Biochemist: The target is a BON domain-containing protein from Nitriliruptor sp.: MTLPKGGRYEFHVTQRLTREAVEAFPGFAVASAPSGTVLLGHVRDDDELRDILSRMQRLRLSILDVHRLPDRPGGDQPGDADARHRSPPSPVR

The starting nanobody is: QVQLQESGGGLVQPGGSLRLSCAASGSTFSRFMLGWYRQPPGKQREWVATITPNGLTIYADSVKGRFAISRDNAKNTVYLQMNDLKPEDTAVYYCNADSPRGESWGQGTQVTVSS

Computed backbone of the complex, before any changes:
Amino acid sequence: MTLPKGGRYEFHVTQRLTREAVEAFPGFAVASAPSGTVLLGHVRDDDELRDILSRMQRLRLSILDVHRLPDRPGGDQPGDADARHRSPPSPVR
Amino acid sequence: QVQLQESGGGLVQPGGSLRLSCAASGSTFSRFMLGWYRQPPGKQREWVATITPNGLTIYADSVKGRFAISRDNAKNTVYLQMNDLKPEDTAVYYCNADSPRGESWGQGTQVTVSS
């Protein structure tokens, strides 16, 4: 059995994340949006997707939306994301 | 704290449909992330679908377009509508309720898809 290649996922939650909460999602880009926070990152498979959802629940994050971004040559385009294009992904450090 | 009981499993021919139900007692469902898992014969339990407290539904790739999860908070019940069933959907199906305090599991209901 060959595991499928992962995909890039976008998670929208209503809360702003503390630094501690951001550290629970290593490797994810975190950005502000009018509706709360957008997390963008690679998800290996369905098991990891479910684990991320559970972690969000345990952190009491209210999940507004989850979707897989289209696979495209040359990288992802967050055109359907609710985030405005005037705010590039912020480093969270 | 929440107790879960699945029902609605059975034997069905390929291409058929079943609707599973999972009733909760001992606690109110409304703040729980609810889901369905399955354990095929001789394999590990695998995630099938999740519905969040606000009604967002998320599915494993193998069931997208064929299965639909829903919840009725007034009845403390979560459902799984399974359509276009295939032999590989044969499994014991488990209901799951997830909260910051942890997970609760039902005892399972058998679904068998065979000619």

All the structures and binding changes here come from computation, not measurement.

Numbering each chain sequentially, what does the binder mutation Thr50 to Val in CDR2 do?

Structural biologist: It is expected to hurt. Thr50 has no steady target contact, while valine packs against the target's Arg50. That added contact doesn't explain the loss, and threonine stays.

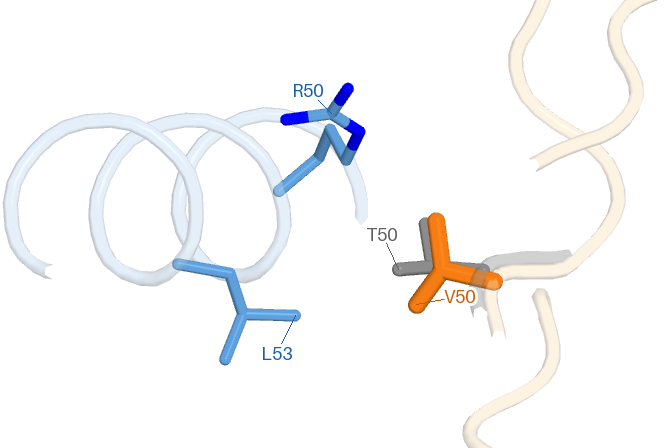
Thr50 to Val near target Arg50 and Leu53, with the old side chain gray, the new one orange and target residues blue. Throughout, dashed lines are the polar contacts of just the one model drawn; only those that persist from model to model count as bonds in the text.

Biochemist: What about Thr50 to His with Asn54 to Gly, both in CDR2?

Structural biologist: Predicted binding is greatly reduced, and the variant cannot be placed reliably. Asn54 normally hydrogen bonds to the backbone of the target's Ile63. Glycine may forfeit that bond, or histidine may crowd the interface.

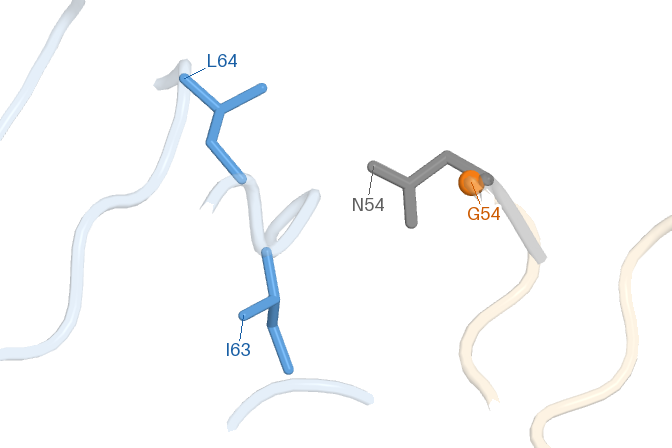
Asn54 to Gly, laid onto the earlier pose beside target Ile63 and Leu64.

Biochemist: And Pro53 to Ala with Leu56 to Ile, in the same loop?

Structural biologist: The pair is expected to hurt. Position 53 loses a faint touch on the target's Gln57, and position 56 moves its packing from target Asp65 to Leu64. Removing proline might also loosen the loop.

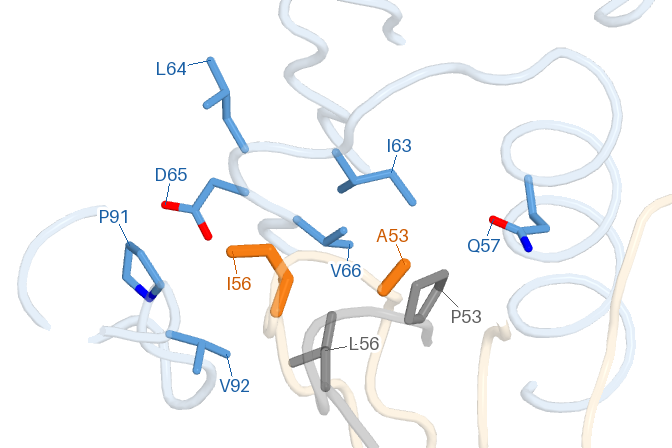
Leu56 to Ile and Pro53 to Ala, with target residues including Gln57, Leu64 and Asp65.

Biochemist: In CDR3, how do Asp98 to Leu and Arg101 to Asp fare?

Structural biologist: Predicted binding is improved, making this the best design so far. Asp98 forms salt bridges with the target's Arg50 and Arg58 and a hydrogen bond to Ser54. Leucine instead packs against the helical residues Ser54 and Gln57, keeping a backbone hydrogen bond to Gln57. The binder's Tyr37 and Glu103 also lose their polar links to Arg50.

Binder Arg101 has no steady contact, whereas Asp101 grazes the target's Arg60. Better packing, a more suitable charge near Arg60, or both may outweigh the lost bonds.

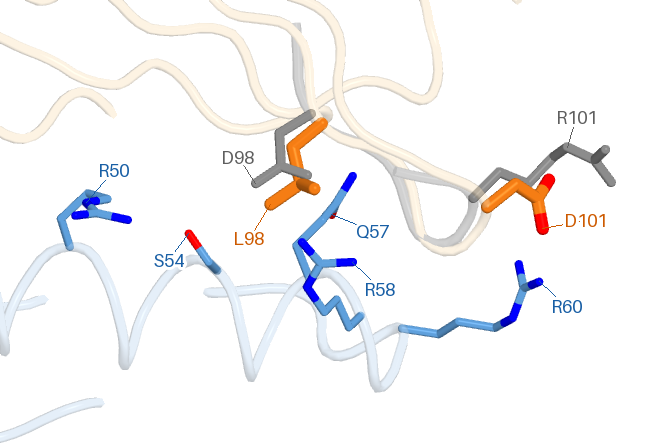
Asp98 to Leu and Arg101 to Asp, with target Arg50, Ser54, Gln57, Arg58 and Arg60.

Biochemist: On that design, what does Leu56 to Ile do alone?

Structural biologist: Predicted binding is about the same, so leucine stays. Leucine lies against the target's Ile63, Leu64 and Asp65, isoleucine only against Leu64. However, the pose shifts and binder Thr50 meets target Leu53, which may compensate.

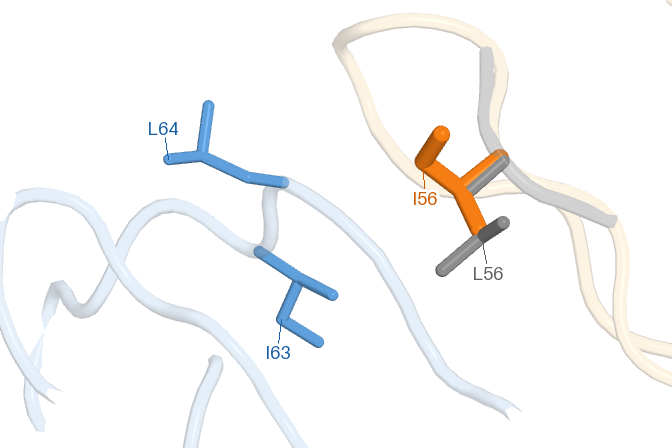
Leu56 to Ile near target Ile63 and Leu64, with the old binder laid onto the new pose.

Biochemist: What happens with Pro100 to Met in CDR3?

Structural biologist: It is expected to hurt badly. Proline rests against the target's Arg60, and with methionine no dependable pose emerges. The rigid ring may hold the loop in a shape that a flexible residue cannot maintain.

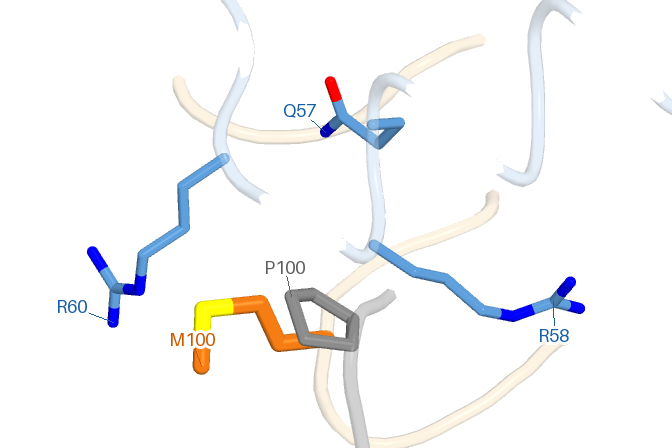
Pro100 to Met, with target Gln57, Arg58 and Arg60.

Biochemist: How about Phe32 to Asn, Leu56 to Asp and Ser99 to Tyr, one in each CDR?

Structural biologist: Predicted binding falls sharply, and the placement is again uncertain. Phe32 and Ser99 only brush the target's Gln57, while Leu56 covers its Ile63, Leu64 and Asp65. Aspartate seems ill suited to those hydrophobic and acidic neighbours, but any of the mutations could contribute.

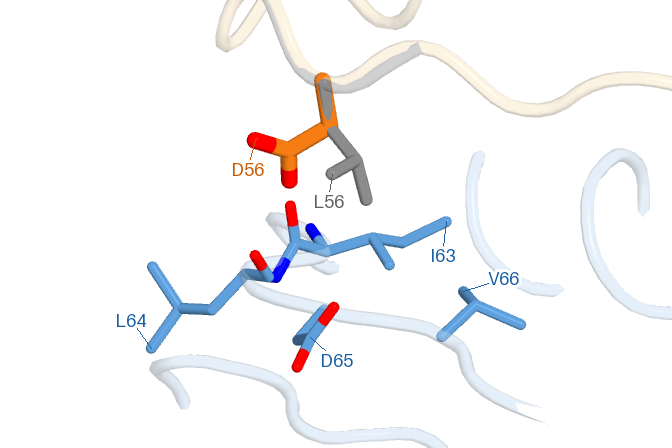
Leu56 to Asp, laid onto the earlier pose beside target Ile63, Leu64, Asp65 and Val66.

Biochemist: And Thr28 to Asp in CDR1?

Structural biologist: It is expected to help, and is carried forward. Neither residue touches the target steadily, so contacts don't explain the gain. Long-range attraction to this arginine-rich site is one possibility.

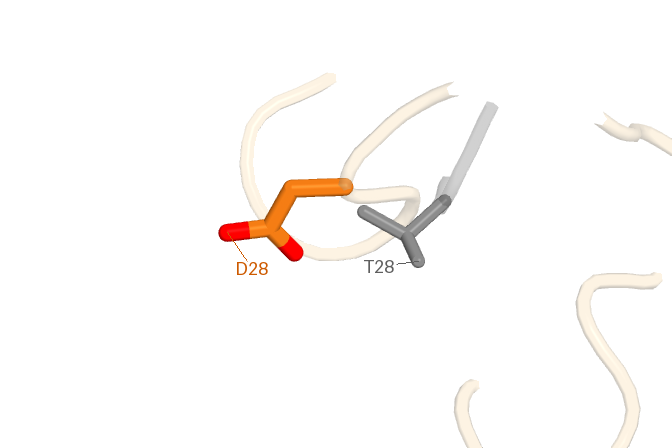
Thr28 to Asp, with no target residue close enough to draw.

Biochemist: What about Leu56 to Val and Ile58 to Val in CDR2, with Gly102 to Glu in CDR3?

Structural biologist: Together they improve predicted binding, and this becomes the best design so far. Position 56 keeps its contact with the target's Ile63 and trades Asp65 for Leu64. Where binder Ile58 meets only target Leu53, valine reaches Leu49, Leu53 and Val66. Binder Thr50 also settles against Leu53, while Leu98 leaves the target's Arg58.

Smaller side chains may let CDR2 sit more snugly on this hydrophobic patch. Position 102 has no steady contact before or after, though its new charge could contribute.

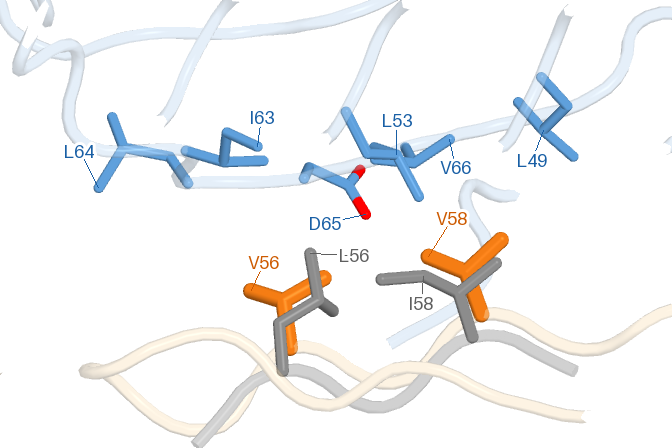
Leu56 to Val and Ile58 to Val, with target Leu49, Leu53, Ile63, Leu64, Asp65 and Val66.

Biochemist: From there, what does Val58 to Leu do?

Structural biologist: Predicted binding is reduced. Leucine touches the same target residues, Leu49, Leu53 and Val66, but the binder's Val56 loses its hold on target Ile63 and Leu64. The longer side chain may prop its neighbour away from the surface.

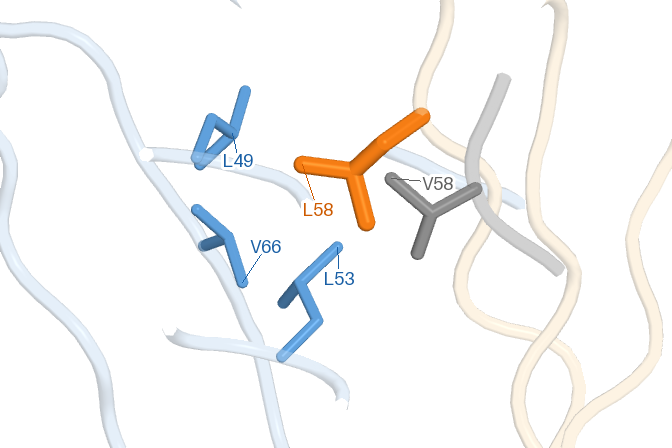
Val58 to Leu, with target Leu49, Leu53 and Val66.

Biochemist: How does a variant with Phe32 to His in CDR1, and Ser99 to His and Glu103 to Tyr in CDR3, compare?

Structural biologist: It is expected to hurt considerably. Both histidines skim the target's Gln57, like the residues they replace. The clearest change is at binder Glu103, which in the best design so far forms a salt bridge with target Arg58. Tyrosine hardly reaches that arginine, which may explain part of the drop.

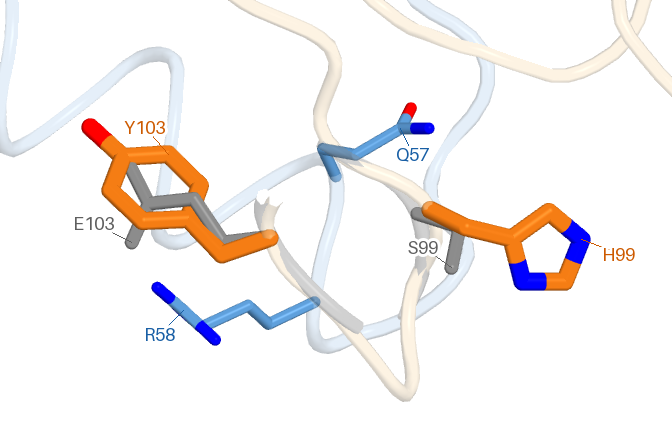
Glu103 to Tyr and Ser99 to His, with target Gln57 and Arg58.

Biochemist: And Phe32 to Met, Pro53 to Phe and Leu98 to Phe, across the three loops?

Structural biologist: Predicted binding is much reduced. Position 32 still just brushes the target's Gln57, and position 53 exchanges a similar touch for packing against Ser62. Phe98 lies against target Ser54, Gln57 and Arg58, but its backbone hydrogen bond is gone, as is the binder's Glu103 salt bridge. The ring may be too bulky there, although its effect isn't isolated.

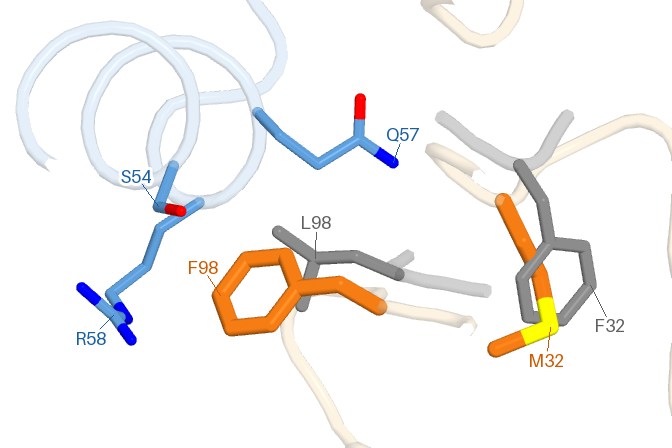
Leu98 to Phe and Phe32 to Met, with target Ser54, Gln57 and Arg58.

Biochemist: What does Leu98 to Tyr do by itself?

Structural biologist: It is expected to hurt a great deal. Tyrosine still packs against the target's Gln57, but loses both the Ser54 contact and the backbone hydrogen bond. The binder's Arg31 also loses its backbone bond to Gln57, and Glu103 its salt bridge. This suggests that a large ring here unseats the surrounding interface.

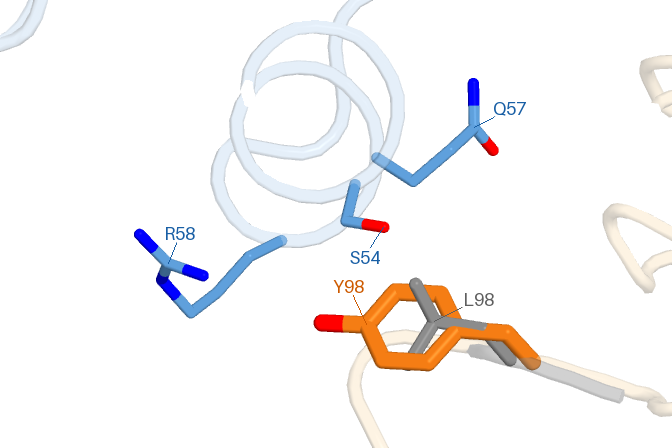
Leu98 to Tyr, with target Ser54, Gln57 and Arg58.

Biochemist: What about Phe32 to Leu with Leu98 to Gln?

Structural biologist: Predicted binding is essentially unchanged, and neither mutation is kept. Position 32 remains marginal. Like leucine, Gln98 packs against the target's Ser54 and Gln57 and makes the backbone bond. It adds hydrogen bonds to Ser54, perhaps offsetting the loss of the Glu103 salt bridge as the pose shifts.

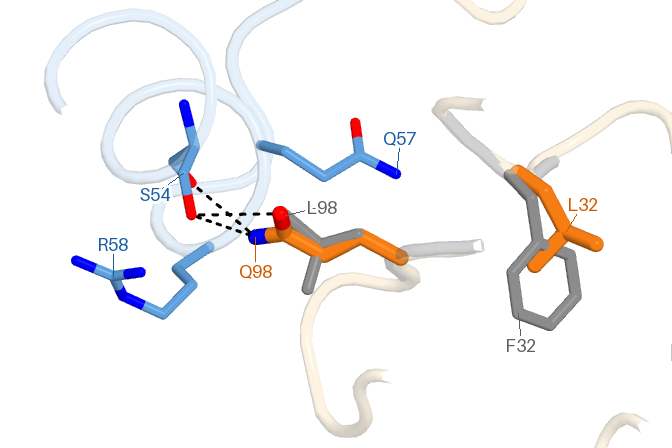
Leu98 to Gln and Phe32 to Leu near target Ser54, Gln57 and Arg58, with the old binder laid onto the new pose.

Biochemist: And Ser99 to Lys in CDR3?

Structural biologist: It is expected to make little difference, so serine stays. Both residues merely graze the target's Gln57, leaving little to gain or lose directly.

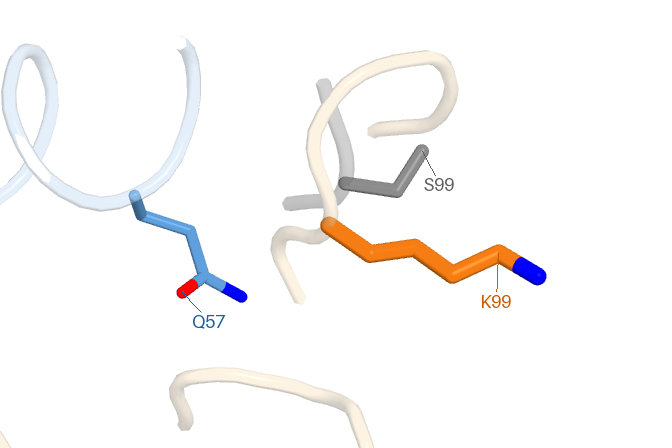
Ser99 to Lys beside target Gln57.

Biochemist: How does Leu98 to Asn fare?

Structural biologist: Predicted binding drops steeply. Asparagine keeps the backbone bond to the target's Gln57 but no longer packs against it or Ser54, and a regained hydrogen bond from binder Tyr37 to target Arg50 doesn't compensate. Since glutamine appears tolerated, lost packing is a likelier cause than polarity alone.

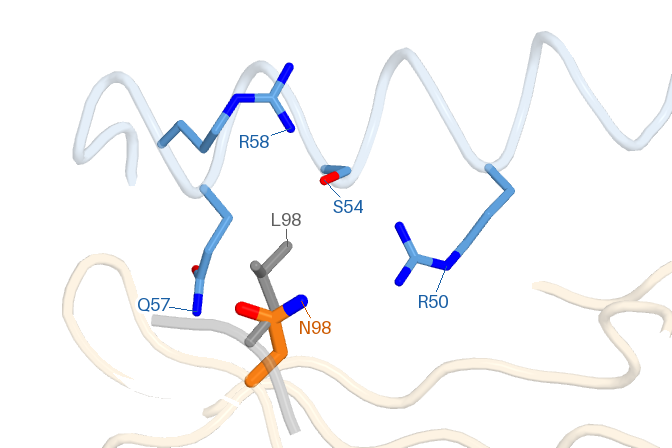
Leu98 to Asn, with target Arg50, Ser54, Gln57 and Arg58.

Biochemist: Which design is best overall?

Structural biologist: The one combining Thr28 to Asp, Leu56 to Val, Ile58 to Val, Asp98 to Leu, Arg101 to Asp and Gly102 to Glu. Its predicted binding is far better than the starting design's, and its interface is modelled with confidence: QVQLQESGGGLVQPGGSLRLSCAASGSDFSRFMLGWYRQPPGKQREWVATITPNGVTVYADSVKGRFAISRDNAKNTVYLQMNDLKPEDTAVYYCNALSPDEESWGQGTQVTVSS

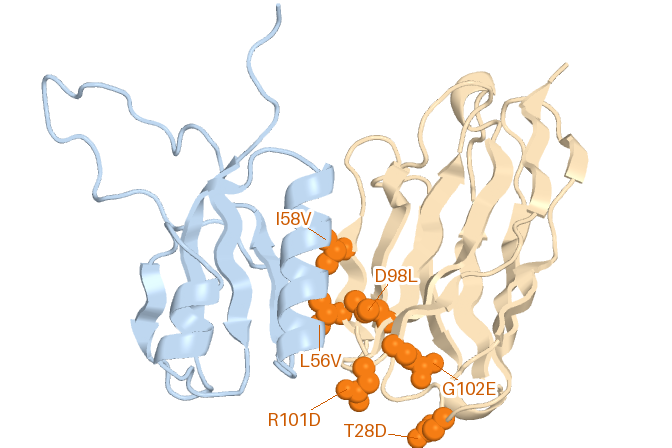
The final complex, with the target pale blue, the binder pale orange and side chains that differ from the start as orange spheres.

Biochemist: What does this target want from a binder?

Structural biologist: The predictions favor compact hydrophobic side chains in CDR2: Val56 against the target's Ile63 and Leu64, and Val58 against its Leu49, Leu53 and Val66. Around them, the binder's Met33, Tyr37 and Trp47 cover the helical surface, while Arg31 and Asn54 supply hydrogen bonds.

In CDR3, they favor a medium-sized residue at 98, such as leucine, that packs against target Ser54 and Gln57 while preserving the backbone bond. They also favor Pro100, with acidic residues nearby: in the final design, Asp101 pairs with the target's Arg60 and Glu103 with its Arg58. Aspartate at binder position 28 is expected to help without direct contact.

They argue against aromatic rings or asparagine at 98, methionine at 100, leucine at 58 and valine at 50. Replacing Pro53, Asn54 or Glu103, or putting aspartate at 56, also looks unfavorable, though that evidence comes only from combined mutations.